Q: The target is a DUF302 domain-containing protein from Flavobacteriaceae: MKLTVEEKIFNKSFSETFDTIKSRIVNNGFLLLHVIDTKQIVSKHNIEISPLKQLLFFQPKYISQIMLENHLAINDIPLKIVVKYLEDNVTSVSYQNPAKNLLDYNLGNQIGEELMECIDTILKF

The starting nanobody is: QVQLVETGGGLVQPGGSLRLSCTASGFTFSNSYMTWYRQAPGKQRELVAVISNGRNVENYTDSVRGRFTISRDNTKNMVYLQMNSLKPEDTAVYYCNVAGTKSWGQGTQVTVSS

A model of the two together, with the target as the first chain:
Amino acid sequence: MKLTVEEKIFNKSFSETFDTIKSRIVNNGFLLLHVIDTKQIVSKHNIEISPLKQLLFFQPKYISQIMLENHLAINDIPLKIVVKYLEDNVTSVSYQNPAKNLLDYNLGNQIGEELMECIDTILKF
Amino acid sequence: QVQLVETGGGLVQPGGSLRLSCTASGFTFSNSYMTWYRQAPGKQRELVAVISNGRNVENYTDSVRGRFTISRDNTKNMVYLQMNSLKPEDTAVYYCNVAGTKSWGQGTQVTVSS
Repeated sequence: MKLTVEEKIFNKSFSETFDTIKSRIVNNGFLLLHVIDTKQIVSKHNIEISPLKQLLFFQPKYISQIMLENHLAINDIPLKIVVKYLEDNVTSVSYQNPAKNLLDYNLGNQIGEELMECIDTILKF
Repeated sequence: QVQLVETGGGLVQPGGSLRLSCTASGFTFSNSYMTWYRQAPGKQRELVAVISNGRNVENYTDSVRGRFTISRDNTKNMVYLQMNSLKPEDTAVYYCNVAGTKSWGQGTQVTVSS
């Protein structure tokens, strides 16, 4: 089975990890498009989970090349980072690796590799 | 009922090595993130290491990074802590735990002394 999801564990609280990643997404030149508070959403349906938030973000400069070369790659855009509570000072952060996830679209100029380098930079803290 | 049994502690000289084991039962081990904590006399329990549920993703507190290695065997419901280059400040009772719970076992004593 192919696995394109990668994970990092931080020795930080959920809130600190989330706030730091959110700030670093913007500070690294990405548009933060949406934040999905999954715990809040499912709680309205009487389902309780530990804190879990999903950050959707993208860099618009890549859109012209994607639309020209293979517009189907839009199905894997925007990028998403998932922040999940494990315990008071231990947090899981996971994401699809765009260098692997976008590979099958045959896009030129290594867009997936550049995006993965950006994710590495965002998560280096 | 979560049950955790730590073994492998002992007395060792500075620079020595020990391997701790944790036997876990009463929960779905393969889906759980596992931790090691330690508590020295007069101090609060502190995180030592954490390991993901099956992806070999791990993290460590700074004072043990590069010296300790957490690992797991999902077929045996076991978590391990390999402790190398031990120092007197590593002296503590070591506990394994399931992330997000407070079900503590008896722990295992590690004493690093000349």

A: All structures and binding outcomes here are computed predictions, not measurements.

Q: Does p.Gly54Phe + p.Arg55Leu make the binder stick better?

A: Yes, predicted binding improves, and this mutant becomes the template for subsequent replacements. In CDR2, numbering sequentially, Arg55 only grazes target Val5, whereas Leu55 rests against target Glu6. Binder Ser52 gains a hydrogen bond to target Glu7. Phe54 makes no lasting contact, and neither replacement can be credited alone.

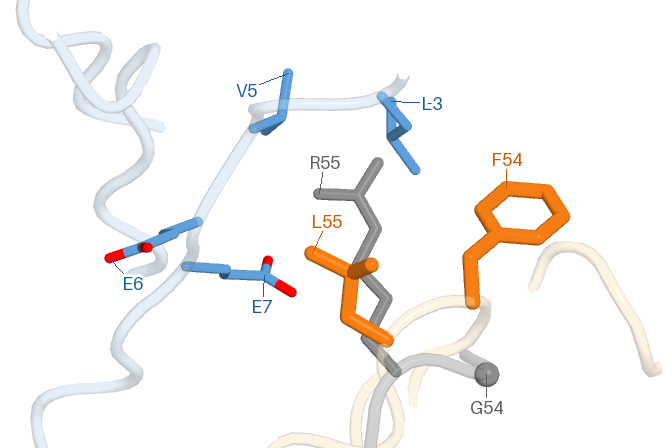
Positions of p.Gly54Phe + p.Arg55Leu near target Leu3, Val5, Glu6 and Glu7, with old side chains gray, new ones orange and target residues blue. Only one of the repeated predictions is pictured each time, with dashes for its possible hydrogen bonds; the text goes by what most predictions agree on, which may be fewer bonds.

Q: Does p.Ser52Arg + p.Val57Asn reduce binding?

A: Yes, sharply in the prediction, which finds no reliable complex. In the template, Ser52 bonds to target Glu7 and Val57 covers target Glu7, Lys8 and Ile9. Arginine may be too bulky here, or asparagine too polar.

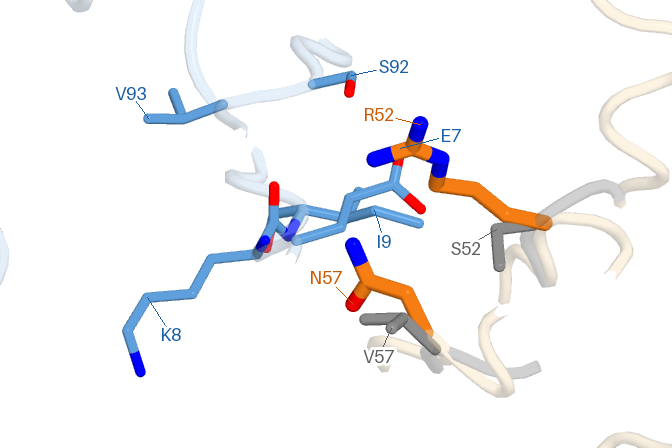
Overlay of p.Ser52Arg + p.Val57Asn on the template's pose, near target Glu7, Lys8 and Ile9.

Q: Would p.Thr35Ile + p.Leu55Ile strengthen the grip?

A: No, the modelled grip weakens. Ile35 in CDR1 meets target Glu87 more fully than threonine does, but Ile55 loses leucine's packing on target Glu6, perhaps through its different branching. Binder Gly100 also loses its backbone bond with target Leu86.

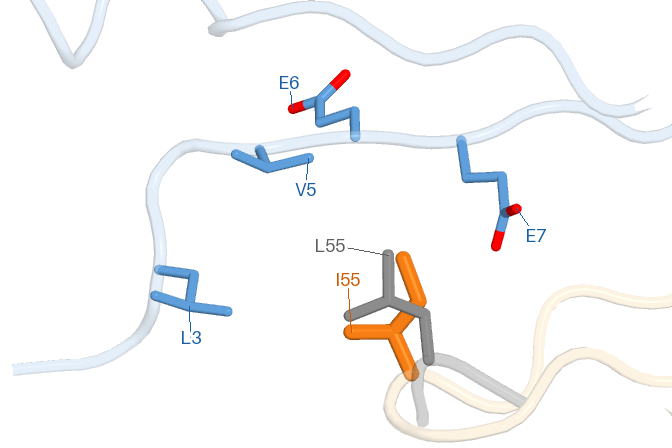
Close-up of p.Leu55Ile near target Val5, Glu6 and Glu7.

Q: Is p.Phe54Gly + p.Leu55Asn a stronger binder, a weaker one, or no change?

A: A weaker one, as predicted. The shorter, polar Asn55 gives up target Glu6 and just brushes Glu7, which loses its bond from binder Ser52. Neither residue at 54 holds the target, though glycine might loosen the loop.

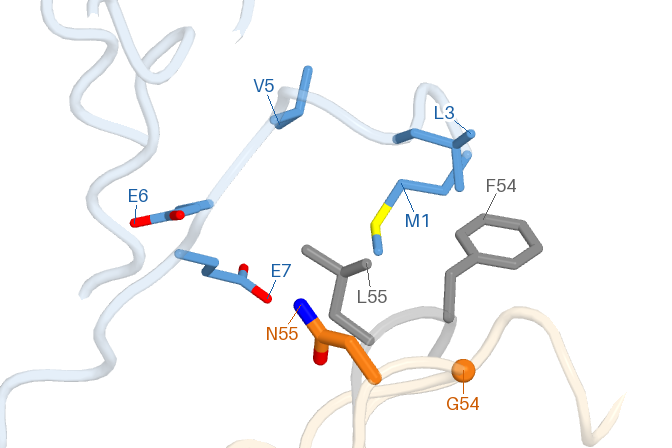
Close-up of p.Phe54Gly + p.Leu55Asn near target Val5, Glu6 and Glu7.

Q: Is p.Leu55Arg + p.Glu58Thr a good or bad idea?

A: Good: predicted affinity rises, making this the template. The restored Arg55 trades target Glu6 for packing on Leu3 and hydrogen bonds to the Leu3 and Val5 backbone, although binder Ser52 loses its bond. The starting arginine makes none of these contacts, so its surroundings probably matter. Position 58 has no stable contact either way.

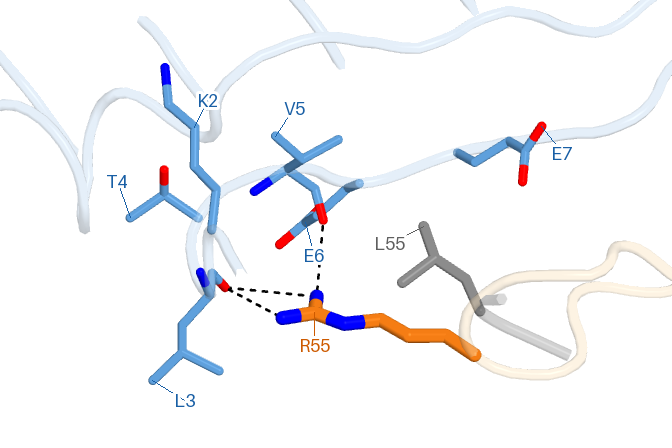
Close-up of p.Leu55Arg near target Leu3, Val5 and Glu6.

Q: Is p.Tyr33Asp + p.Ser52Tyr worth synthesizing for tighter binding?

A: No, it is expected to bind far worse, with no dependable pose. Tyr33 in CDR1 hydrogen-bonds to target Glu7 and lies against Glu7, Ile9 and Leu86. Aspartate removes the ring and could repel that glutamate, while Tyr52 may crowd a spot where serine only skims the target.

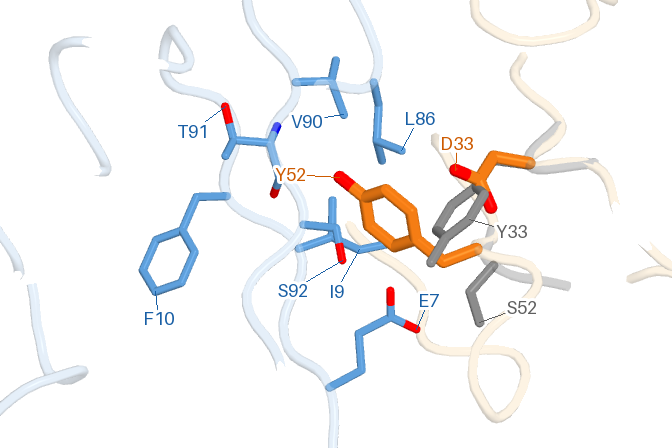
Overlay of p.Tyr33Asp + p.Ser52Tyr on the template's pose, near target Glu7, Ile9 and Leu86.

Q: Does p.Tyr33Phe + p.Asn59Glu help the binder stick?

A: No, predicted binding worsens. Phe33 keeps the ring's packing but has no hydroxyl for target Glu7. In CDR2, Glu59 retains packing but loses asparagine's bond to the target's Ile9 backbone, and binder Tyr60 loses its backbone bond to target Asn11. Either replacement could be responsible.

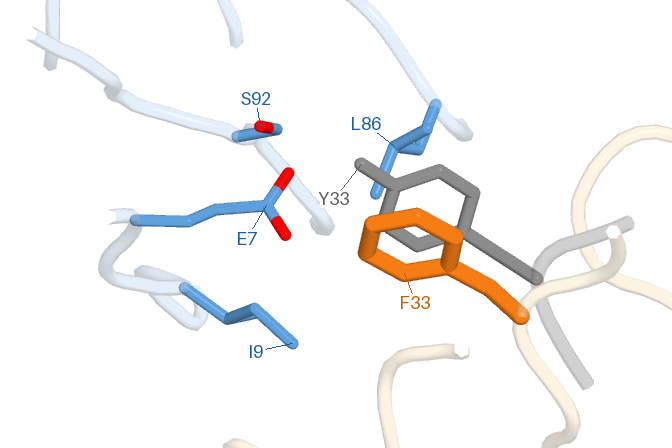
Close-up of p.Tyr33Phe near target Glu7, Ile9 and Leu86.

Q: Does p.Asn53Pro + p.Asn59Leu reduce binding?

A: No, predicted binding increases greatly, and this becomes the template. Leu59 lies along target Ile9, Phe10 and Asn11, adding Phe10 to asparagine's contacts, and binder Ser52 regains target Glu7. The bonds from binder positions 59 and 60 vanish again, suggesting that nonpolar packing can replace them. Pro53 has no lasting contact but may stiffen CDR2, so the credit cannot be divided.

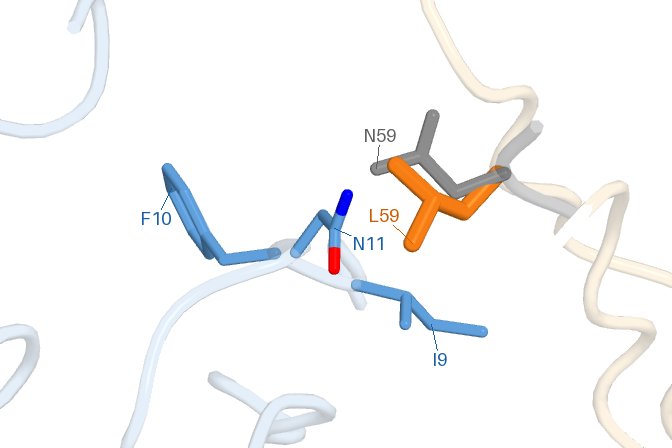
Close-up of p.Asn59Leu near target Ile9, Phe10 and Asn11.

Q: Would p.Leu59Tyr + p.Ala99Tyr strengthen the grip?

A: No, the computed grip is much weaker. Tyr59 bonds to target Asn11 but leaves Phe10. Tyr99 in CDR3 presses on target Leu86, Glu87 and Val90, far more than alanine does. Meanwhile, framework Tyr37 loses its hydrogen bond and packing with target Glu87, and binder Val50 loses target Val90. The added bulk may displace established contacts.

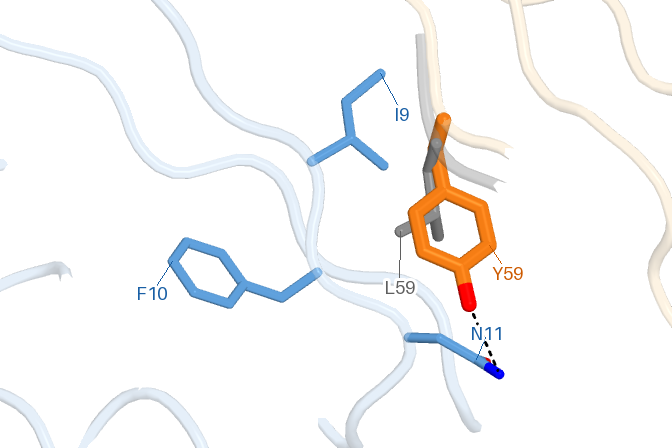
Close-up of p.Leu59Tyr near target Ile9, Phe10 and Asn11.

Q: Where does p.Phe54Gly + p.Arg55Asn fall: stronger, weaker or unchanged?

A: Weaker, by prediction. In this template, Phe54 rests on target Met1, and Arg55 bonds to the backbone of target Lys2, Leu3 and Val5. Both smaller residues lose touch, and new contacts with target Lys8 and Leu86 apparently cannot compensate.

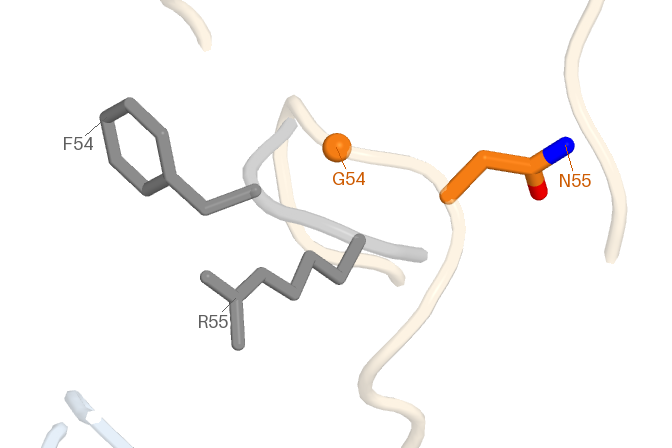
Positions of p.Phe54Gly + p.Arg55Asn, with the template laid onto the new pose and no target residue close enough to draw.

Q: Is p.Phe54Leu + p.Val98Gly good or bad for binding?

A: Bad; predicted binding drops steeply. Leu54 hardly reaches target Met1, and binder Tyr37 and Ser52 lose their bonds to target Glu87 and Glu7. Position 98 only grazes target Glu87 with either residue, so glycine may act indirectly, by destabilizing the base of CDR3.

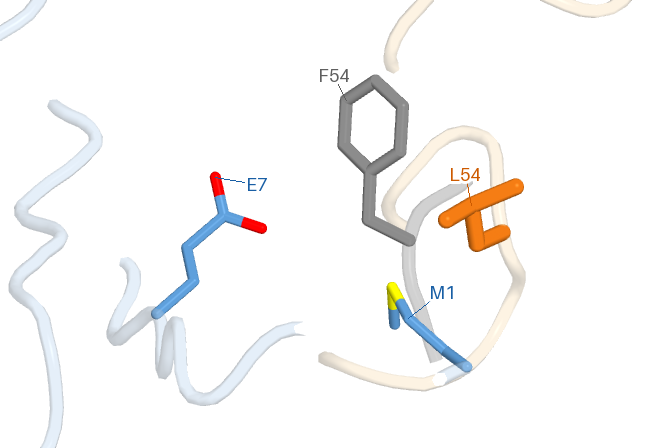
Close-up of p.Phe54Leu near target Met1 and Glu7.

Q: Would p.Tyr33Arg + p.Val57Ile be worth making?

A: No, predicted binding is far worse, and no convincing complex emerges. Arginine could in principle pair with target Glu7, but probably cannot replace the ring against Ile9 and Leu86. Ile57 also enlarges a side chain already touching target Glu7 and Ile9.

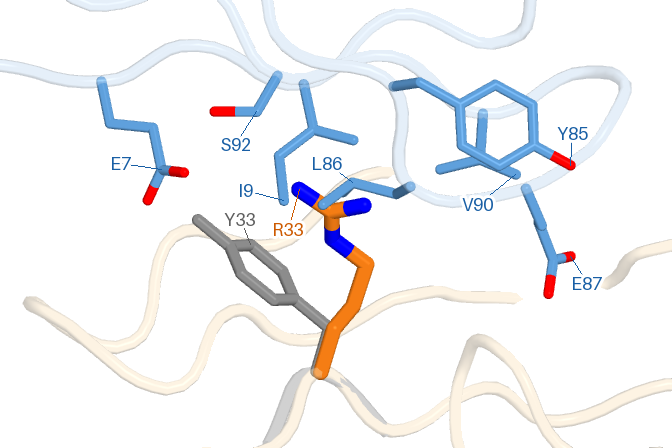
Overlay of p.Tyr33Arg + p.Val57Ile on the template's pose, near target Glu7, Ile9 and Leu86.

Q: Does the binder stick better with p.Val50Phe + p.Arg55Leu?

A: No, modelled binding is much worse. Phe50 in CDR2 keeps target Val90 but swaps Ile9 for Leu86 and Glu87, while binder Tyr37 and Leu59 lose packing, which suggests crowding. Leu55 touches target Val5 and Glu6 but cannot make arginine's hydrogen bonds.

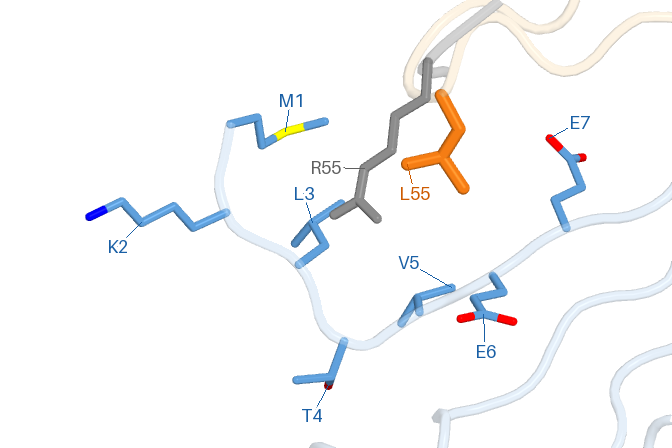
Close-up of p.Arg55Leu near target Lys2, Leu3, Val5 and Glu6.

Q: Does p.Arg55Glu + p.Gly100Gln reduce binding?

A: Yes, predicted binding falls heavily. Gln100 in CDR3 bonds to target Ser50, Tyr85 and Leu86, but glycine's backbone bond to target Glu87 disappears. Glu55 cannot donate arginine's bonds to the target backbone and brings negative charge near an acidic stretch, which may outweigh those gains.

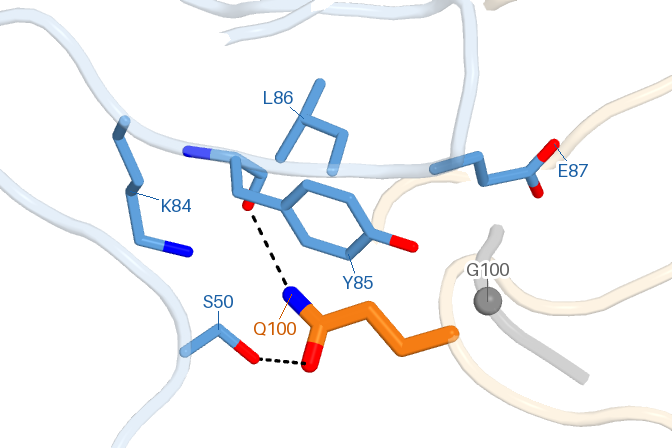
Close-up of p.Gly100Gln near target Ser50, Tyr85, Leu86 and Glu87.

Q: Would p.Tyr33Gln + p.Arg55Lys tighten the grip?

A: No, the predicted grip weakens drastically, leaving no trustworthy pose. Glutamine can hydrogen-bond but lacks the ring that covers target Ile9 and Leu86. Lysine keeps the charge, yet may not span several backbone oxygens as arginine can.

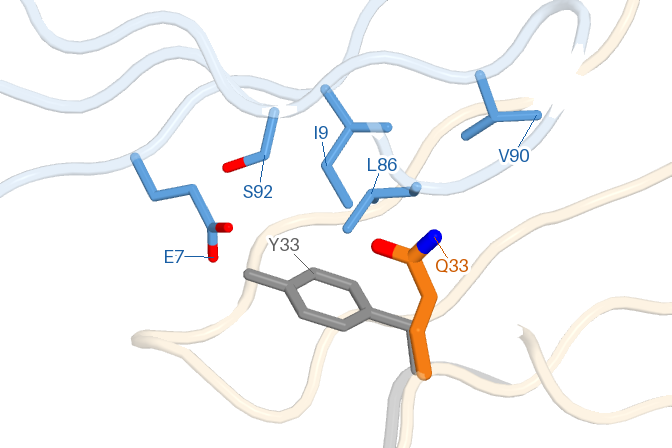
Overlay of p.Tyr33Gln on the template's pose, near target Glu7, Ile9 and Leu86.

Q: Is p.Tyr33Lys + p.Leu59Ser stronger, weaker or unchanged?

A: Far weaker in the model, which cannot place the binder reliably. Lysine removes the ring at 33, and serine is probably too small and polar to cover target Ile9 and Phe10 as leucine does.

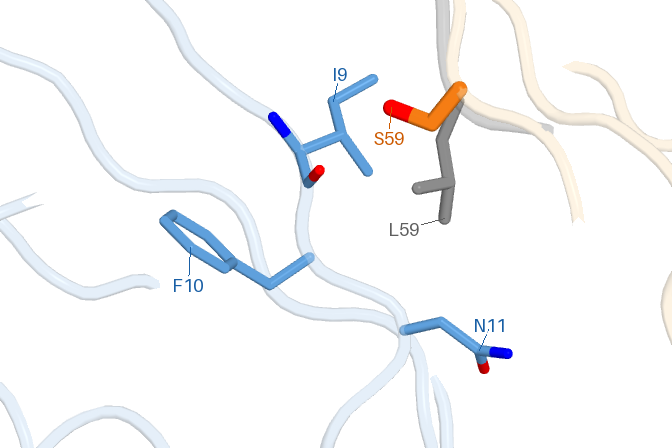
Overlay of p.Leu59Ser on the template's pose, near target Ile9, Phe10 and Asn11.

Q: Is p.Tyr33Ala + p.Val50Tyr a good or bad idea?

A: Bad; expected affinity plunges, with no credible pose. Alanine offers neither ring nor hydroxyl, and Tyr50 may overfill valine's place against target Ile9 and Val90.

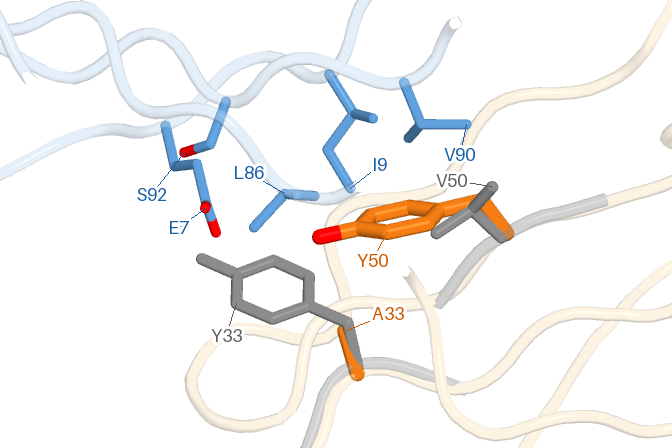
Overlay of p.Tyr33Ala + p.Val50Tyr on the template's pose, near target Glu7, Ile9, Leu86 and Val90.

Q: Which design comes out best overall?

A: The one carrying p.Asn53Pro + p.Gly54Phe + p.Glu58Thr + p.Asn59Leu, with Arg55 restored. It has a confidently modelled interface and is predicted to bind far better than the start: QVQLVETGGGLVQPGGSLRLSCTASGFTFSNSYMTWYRQAPGKQRELVAVISPFRNVTLYTDSVRGRFTISRDNTKNMVYLQMNSLKPEDTAVYYCNVAGTKSWGQGTQVTVSS

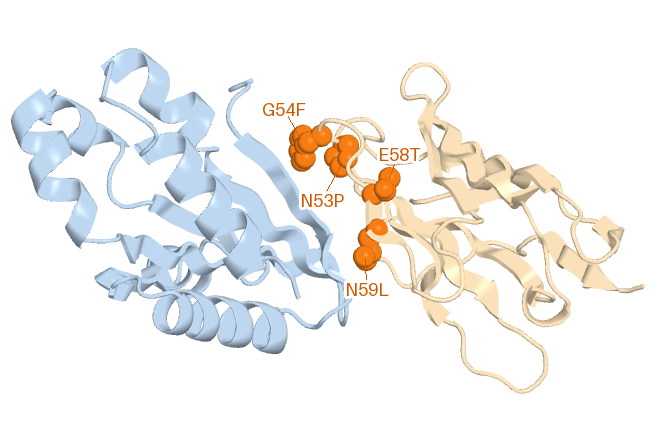
The final complex, with the target pale blue, the binder pale orange and side chains that differ from the start as orange spheres.

Q: What does this target want from a binder?

A: The predictions favor nonpolar cover for the target's Ile9, Phe10, Leu86 and Val90, supplied by the binder's Tyr33 ring, framework Leu47, compact Val50 and Val57, and Leu59. They favor hydrogen-bond donors for two target glutamates: binder Tyr33 and Ser52 for Glu7, and Tyr37 and the Gly100 backbone for Glu87. At the target's N-terminus, they favor binder Phe54 against Met1 and Arg55 reaching the backbone.

They disfavor losing the ring at binder position 33, adding bulk at 50, 52 or 99, and placing glycine at 98 or negative charge at 55. Because the replacements come in pairs, each individual preference remains an inference.